The target is the Fe-S cluster assembly iron-binding protein IscA from Cytophagales.

Target sequence: MKLRFEDHSLRLRLSEEEVQQFAQAGRVAVTVPLGPTAADHLTYALERAENEEFRITHGAGAITVKVPATLAHHWTSTDQNGLTATLMMAQDQPLKILIEKDLDCRH

Starting antibody Fv, numbered sequentially along each chain: VH: QVQLVQSGAEVKKPGASVKVSCKASGYFFLSYNMHWVRQAPGQGLEWMGEIFVFNGYRNYNEKFKSRVTMTRDTSTSTVYMELSSLRSEDTAVYYCARSGDYFGIGLWGQGTTVTVSS VL: DIQMTQSPSSLSASVGDRVTITCRASQGINDDLAWYQQKPGKAPKLLIYSATSLETGVPSRFSGSGSGTDFTFTISSLQPEDIATYYCQQDYGFPYTFGQGTKLEIK

This is the structural model for those sequences.
Amino acid sequence: MKLRFEDHSLRLRLSEEEVQQFAQAGRVAVTVPLGPTAADHLTYALERAENEEFRITHGAGAITVKVPATLAHHWTSTDQNGLTATLMMAQDQPLKILIEKDLDCRH
Amino acid sequence: QVQLVQSGAEVKKPGASVKVSCKASGYFFLSYNMHWVRQAPGQGLEWMGEIFVFNGYRNYNEKFKSRVTMTRDTSTSTVYMELSSLRSEDTAVYYCARSGDYFGIGLWGQGTTVTVSS
Amino acid sequence: DIQMTQSPSSLSASVGDRVTITCRASQGINDDLAWYQQKPGKAPKLLIYSATSLETGVPSRFSGSGSGTDFTFTISSLQPEDIATYYCQQDYGFPYTFGQGTKLEIK
């Protein structure tokens, strides 16, 4: 799973296999060991949230994008390519979120 | 098949309110946000705000915040924009517009003309 | 508010010409810029998002470039159906704002 942060946007790009894992397990994550202990690593994850809230959380070395179950099920079971949200994190500074399938546009 | 159909033209007096409807069809209503953008006669485009259709969260341009209310009805796939305390300078075409598939404001309704005159 | 200034305000060109419209932001907006086409009596139509990305179904003669504060919209070979007013718009910060428009005519 690829993560891109740019100022006011966050993009997660999932392979076809990762989309299937997310559909079945409700979570896909990557852990980057930035040092020798668990306290030194960074995790970023996509999770299905049963409380129907779209949000981002961070803490304990993890960044987690939580997607409402209704939207997640529709996204994983259809040909919808991208799933977007805009969250107000700071006044006048939206955080734009794009969750997308890693598609080969060449045929 | 994918379209936004807005309610018809309205004529209002100063101090009145107007409520414009925007009915979505042909796509998964919950996956997209709805913007409202207005255009005064012979003028450019002005962003009024957006509603997050899934949860009803609203983000208003500060210029309109005290007078605008955006709502949605998920059972009818319809978004509403209400503007109160109308002034002559509120005379404009009002567009609802859905977020794009990635970014930008992708799908636009046909517009609703609101005329405010004494 | 982030001001978007387009140049020129109006433009006349012949079929087959290369047309260039510029847009300047009052502050850095990364690539958070869209271009819209509005024909007389019609709603705007999204052509380009994220400064350079073509919306699905938009002809390849349309292109965008730039980042930061200075952006360019180009029609590589002007067609009769391209008569419209063109708007840039930033989605970097609230409120989202549009340029004043560029009216394009064929002559």
């Amino acid at each position: 799973m690829k993560l891109r942060f740019e100022d006011h946007s966050l993009r997660l790009r999932l392979s076809e296999e990762e989309v299937q894992q997310f559909a079945q397990a409700g979570r896909v994550a990557v852990t980057v060991p930035l040092g020798p202990t668990a306290a030194d690593h960074l995790t970023y994850a996509l999770e299905r949230a049963e409380n129907e809230e779209f949000r981002i959380t961070h803490g304990a070395g993890a960044i987690t994008v939580k997607v409402p179950a209704t939207l997640a099920h529709h996204w994983t079971s259809t040909d919808q390519n991208g799933l977007t949200a805009t969250l107000m994190m700071a006044q006048d500074q939206p955080l734009k979120i794009l969750i997308e399938k890693d598609l080969d546009c060449r045929h | 098949q994918v379209q936004l159909v807005q309610s018809g033209a309205e004529v209002k007096k100063p101090g009145a309110s107007v409520k414009v409807s925007c009915k979505a069809s042909g796509y998964f209503f919950l996956s997209y946000n709805m913007h409202w953008v207005r255009q005064a006669p012979g003028q450019g485009l002005e962003w009024m705000g957006e509603i997050f259709v899934f949860n009803g969260y609203r983000n208003y341009n500060e210029k309109f915040k005290s007078r605008v209310t955006m709502t949605r009805d998920t059972s009818t796939s319809t978004v509403y924009m209400e503007l109160s305390s109308l002034r002559s300078e509120d005379t404009a075409v009002y567009y609802c517009a859905r977020s794009g598939d990635y970014f930008g404001i992708g799908l636009w309704g046909q517009g609703t003309t609101v005329t405010v005159s004494s | 508010d982030i001001q978007m200034t387009q140049s020129p305000s109006s433009l006349s060109a012949s079929v087959g010409d290369r047309v260039t419209i510029t847009c300047r932001a009052s502050q850095g907006i990364n690539d958070d810029l869209a271009w819209y086409q509005q024909k007389p009596g019609k709603a705007p139509k999204l052509l380009i998002y994220s400064a350079t990305s073509l919306e699905t179904g938009v002809p390849s003669r349309f292109s965008g470039s730039g980042s930061g504060t200075d952006f360019t919209f180009t029609i590589s070979s002007l067609q009769p159906e391209d008569i419209a007013t063109y708007y840039c718009q930033q989605d970097y910060g609230f409120p989202y704002t549009f340029g004043q428009g560029t009216k394009l005519e064929i002559k």

All structures and binding effects here are computed, not measured.

The first candidate combines heavy-chain F28->Y + Y102->W with light-chain D32->S + D91->S. In the starting design, our initial reference, F28 rests on target H74, Y102 meets target N81 and L98, and both aspartates form salt bridges with target K96. This variant is predicted to bind far less tightly. It has no reliable modelled pose, so losing both charge partners of the lysine is only a plausible explanation.

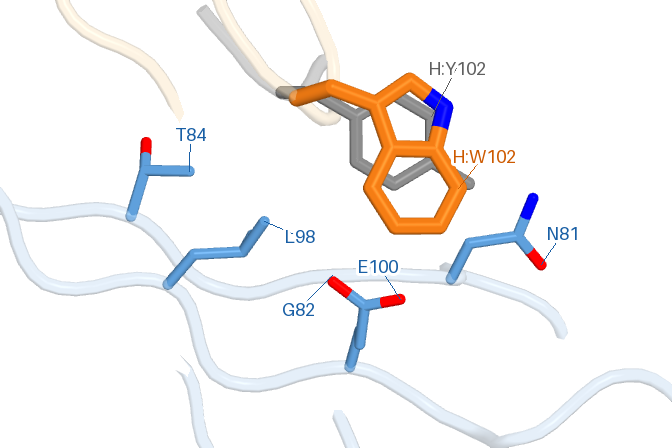
Heavy-chain Y102->W near target N81, L98 and E100, with the old side chain gray, the new one orange and target residues blue. Dashes in these pictures mark polar contacts in a single prediction; some don't hold up in repeat predictions, and the text doesn't count them.

Heavy-chain S99->Q changes a CDR-H3 serine that makes no lasting target contact. This binder is predicted to bind more strongly and becomes the reference. The glutamine reaches target T84, and nearby heavy-chain D101 gains a hydrogen bond to the backbone of target N81. The longer side chain probably spans a gap that serine cannot.

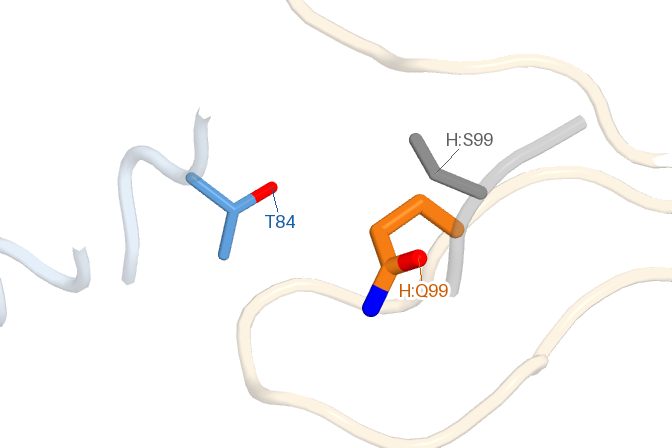
Heavy-chain S99->Q beside target T84.

Next come heavy-chain F52->Y + F54->M and light-chain D31->Q + Y92->N. Heavy-chain F52 touches target F54 and A85, while heavy-chain F54 covers target E52, P68, T70 and L71. Light-chain D31 pairs with target R4, close to the like-charged E6, and Y92 hydrogen-bonds to target D7. The predicted outcome for binding is a loss. The pose shifts: Y52 bonds to the target T86 backbone and M54 keeps its predecessor's neighbours, but Q31 and N92 lose their partners, which may account for the cost.

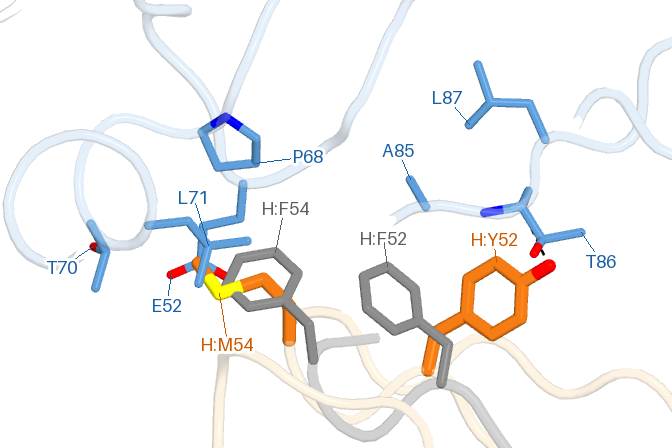
Heavy-chain F52->Y + F54->M with target P68, L71, A85 and T86.

Heavy-chain F28->I + S31->R + F54->Y + D101->T spans all three heavy-chain CDRs. F28 touches target H74, F54 covers the patch around target P68, and S31 and D101 hydrogen-bond to target Q80 and N81, respectively. The variant is predicted to bind far less tightly than the reference. No dependable pose emerges, though a bulky arginine might crowd a site that accommodates serine.

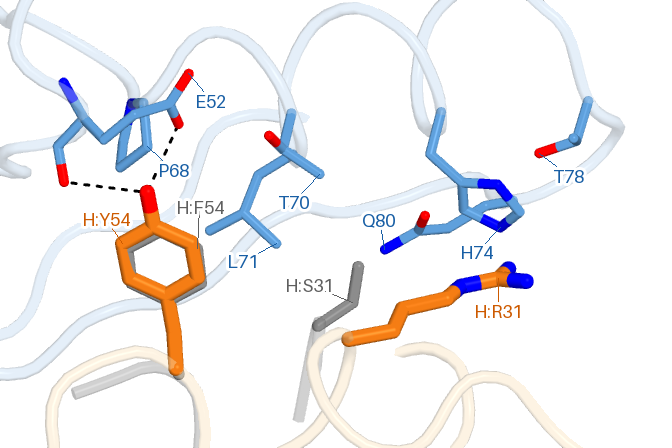
Heavy-chain S31->R + F54->Y with target P68, L71, H74 and Q80.

Another candidate joins heavy-chain L30->Y + D101->S to light-chain Y92->H + F94->V. L30 grazes target T70 and L71, D101 and Y92 bond to target N81 and D7, and F94 lies against target P94. Computed binding is much weaker. Without a trustworthy pose, the cause remains open.

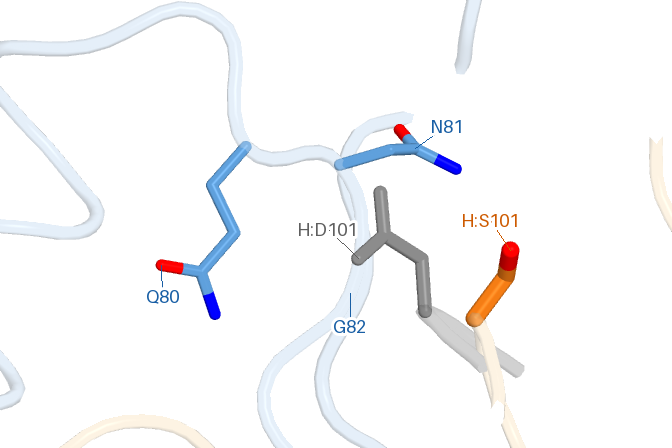
Heavy-chain D101->S beside target Q80, N81 and G82.

Heavy-chain F52->Y now appears alone, adding a hydroxyl to the CDR-H2 ring that touches target F54 and A85. The predicted effect on binding is a loss. The tyrosine instead lies against target T86 and bonds to its backbone, while light-chain D31 loses its salt bridge to target R4. A new hydrogen bond apparently need not repay the contacts surrendered.

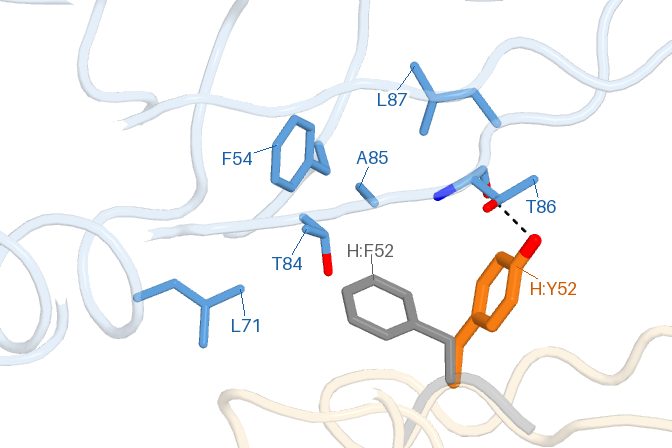
Heavy-chain F52->Y with target F54, A85 and T86.

Heavy-chain F54->Y adds the same hydroxyl to the ring covering target E52, P68, T70 and L71. This variant is predicted to bind less tightly. The ring trades target T70 for target F54, and heavy-chain D101 loses its bond to target N81. Other contacts form, but seemingly do not offset the disturbance.

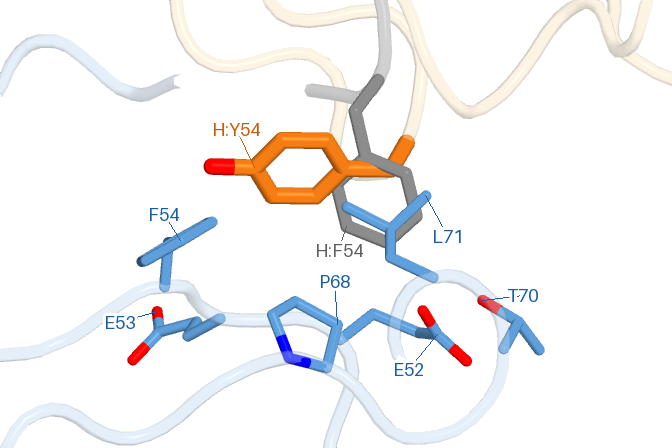
Heavy-chain F54->Y with target E52, F54, P68 and L71.

Heavy-chain S31->A + F52->Y + F54->Y + G106->L changes both rings, which lie by target A85 and P68, along with the serine bonded to target Q80 and a glycine without steady contact. This binder is predicted to bind more strongly and becomes the reference, retaining Q99. Y52 bonds to the target T86 backbone, Y54 rests on target P68 and L71, and Q99 now hydrogen-bonds to target T84. A31 only brushes the target, and L106 makes no steady contact. Each tyrosine was unfavorable alone, so their effect seems to depend on context. Alanine or leucine may reposition the loops, but no single mutation can be credited.

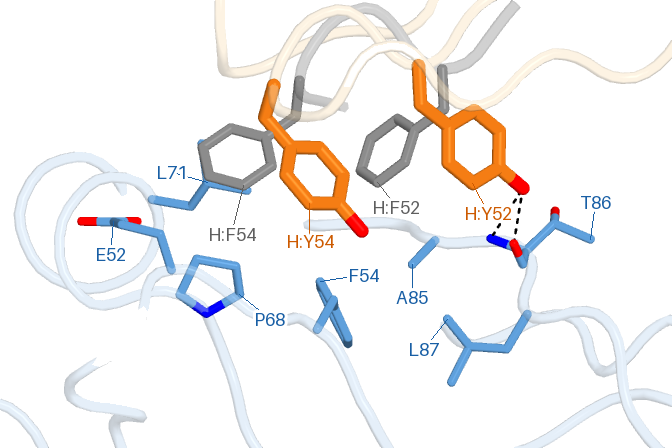
Heavy-chain F52->Y + F54->Y with target P68, L71 and T86.

Heavy-chain F103->I replaces the CDR-H3 ring lying against target T84 and K96. The predicted outcome for binding is a large loss. Isoleucine touches target L98 instead, and heavy-chain Y102 loses its own contact there. A flat ring probably covers the threonine and the lysine's hydrocarbon stem in a way a branched side chain cannot.

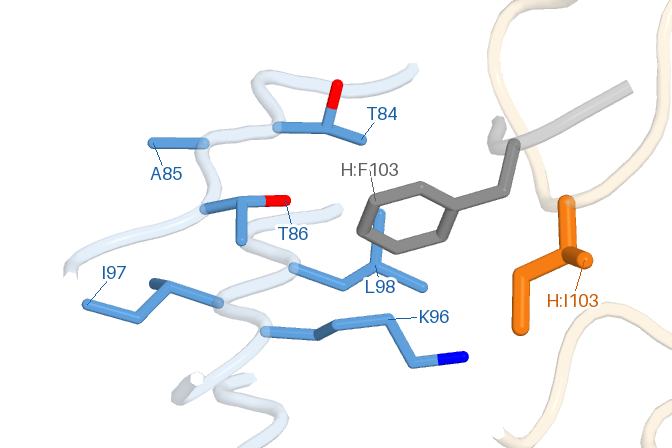
Heavy-chain F103->I with target T84, K96 and L98.

Heavy-chain F28->Y + Q99->N accompanies light-chain Y92->E + F94->D. F28 contacts target T70 and H74, Q99 and Y92 bond to target T84 and D7, and F94 covers target T86 and P94. The variant is predicted to bind far less tightly. Y28 retains H74 and N99 keeps the hydrogen bond, but both acids merely skim the target. Lost aromatic packing and negative charge near target D7 are likely contributors.

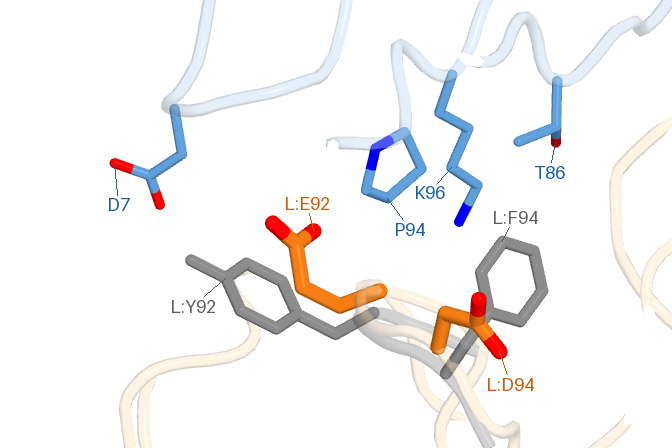
Light-chain Y92->E + F94->D with target D7, T86, P94 and K96.

The next candidate carries heavy-chain F28->M + Y57->F and light-chain D91->T + F94->I. F28 meets target T70 and H74, Y57 grazes target M88, D91 salt-bridges target K96, and F94 covers target T86 and P94. Modelled binding is weaker. M28 keeps H74 and F57 settles against M88, but T91 retains only a backbone hydrogen bond to K96, and I94 loses steady contact. The light-chain losses plausibly outweigh the added packing.

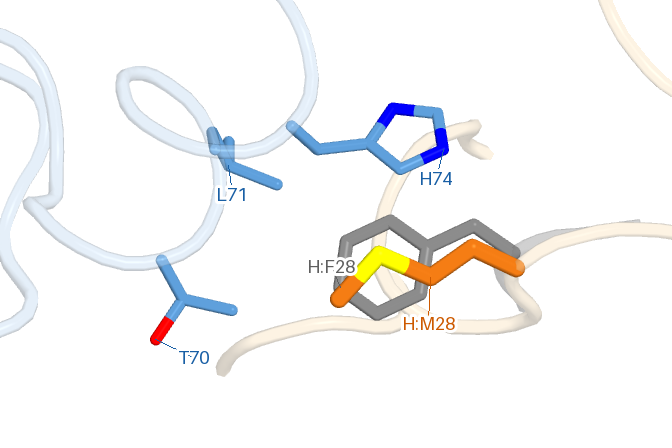
Heavy-chain F28->M with target T70, L71 and H74.

Light-chain S53->T alters a CDR-L2 residue with no stable target contact. The predicted outcome is essentially no change in binding, so the reference stays. Threonine also makes no contact, presumably leaving its extra methyl group little to do.

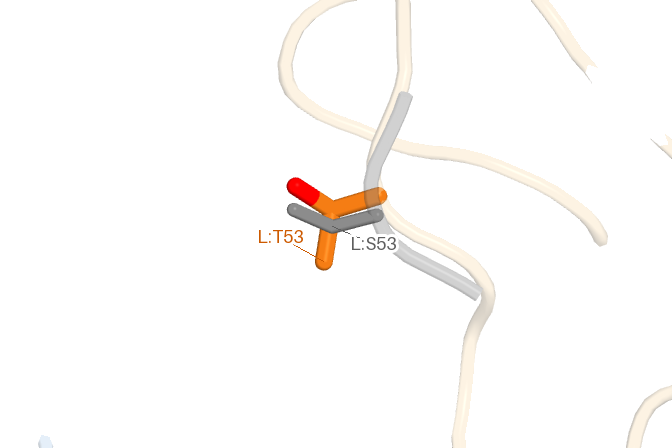
Light-chain S53->T, with no target residue close enough to draw.

Heavy-chain I105->L swaps isomers at a CDR-H3 position that lacks steady target contact. This variant is predicted to bind about as tightly and is not kept. Leucine likewise stays off the target. Heavy-chain Y102 gains hydrogen bonds to target N81 and E100, which perhaps only replace bonds to water.

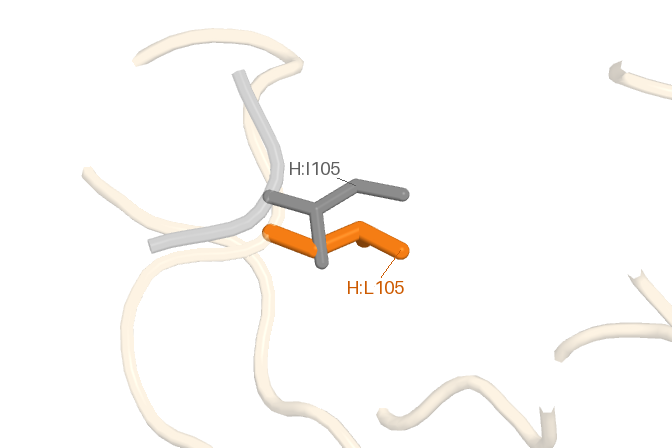
Heavy-chain I105->L, with no target residue close enough to draw.

Heavy-chain F28->Y, by itself, modifies the CDR-H1 ring against target T70 and H74. Computed binding is about as strong, and the reference stands. Tyrosine keeps the H74 contact, suggesting that either ring serves, and that the earlier losses involving this mutation owe more to its companions.

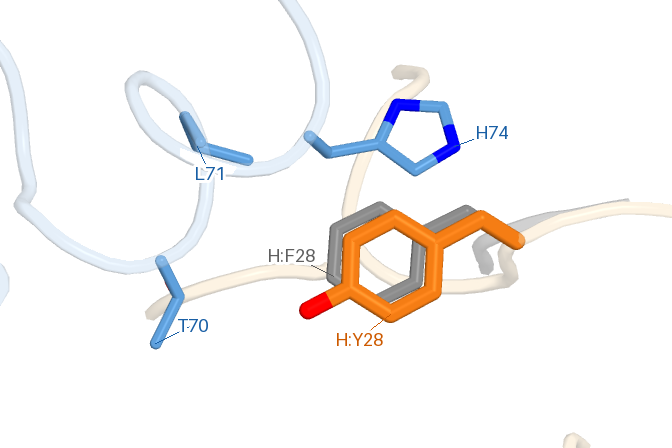
Heavy-chain F28->Y with target T70, L71 and H74.

Heavy-chain F28->L + L30->I + F103->I comes with light-chain Y92->F. F28 contacts target T70 and H74, L30 grazes the same helix, F103 covers target T84 and K96, and Y92 bonds to target D7. The predicted outcome for binding is a large loss. L28 keeps H74 and I30 fits against target T70 and L71, but I103 and F92 scarcely reach K96 and D7. F103->I, costly alone, could explain much of this.

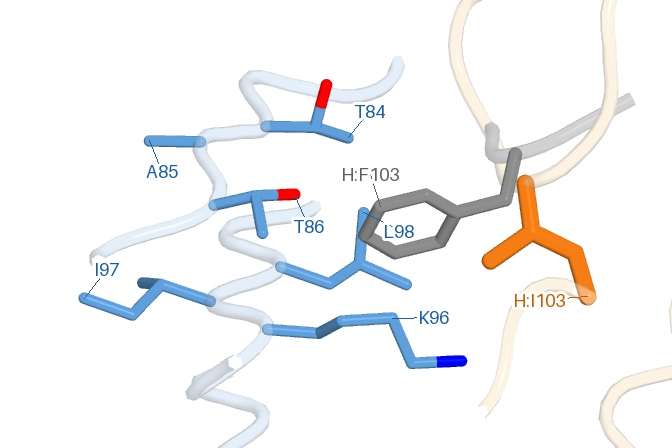
Heavy-chain F103->I with target T84, K96 and L98.

The best design overall carries heavy-chain S31->A + F52->Y + F54->Y + S99->Q + G106->L. It is predicted to bind far more tightly than the start, with moderate confidence in its modelled interface.

Final sequence: VH: QVQLVQSGAEVKKPGASVKVSCKASGYFFLAYNMHWVRQAPGQGLEWMGEIYVYNGYRNYNEKFKSRVTMTRDTSTSTVYMELSSLRSEDTAVYYCARQGDYFGILLWGQGTTVTVSS VL: DIQMTQSPSSLSASVGDRVTITCRASQGINDDLAWYQQKPGKAPKLLIYSATSLETGVPSRFSGSGSGTDFTFTISSLQPEDIATYYCQQDYGFPYTFGQGTKLEIK

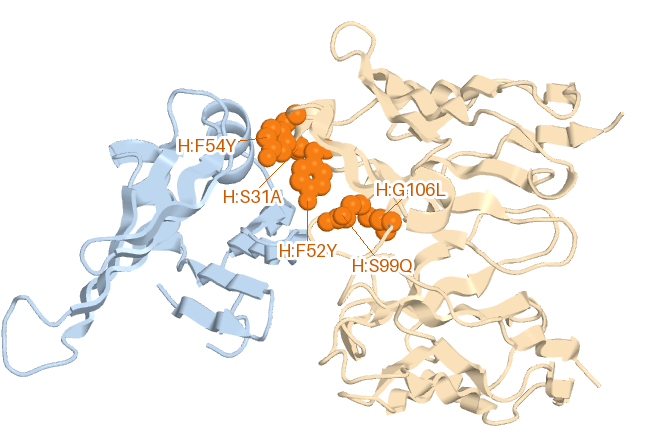
The final complex, with the target pale blue, the binder pale orange and side chains that differ from the start as orange spheres.

The predictions favor a heavy-chain CDR-H3 fitted to the target's strands: Q99 reaching target T84, an aromatic F103 over target T84 and K96, and, less directly tested, D101 and Y102 at target N81 and L98. Heavy-chain position 28 accepts phenylalanine or tyrosine against target H74. Heavy-chain Y52 and Y54, facing target T86 and the P68 and L71 patch, are favored together with A31 and L106, but not singly.

On the light chain, evidence from combined mutations favors keeping acidic D91 at target K96, Y92 at target D7 and aromatic F94 at target P94. The predictions argue against replacing these rings or heavy-chain F103 with smaller side chains, adding acid near target D7, or removing the charge partner of target K96.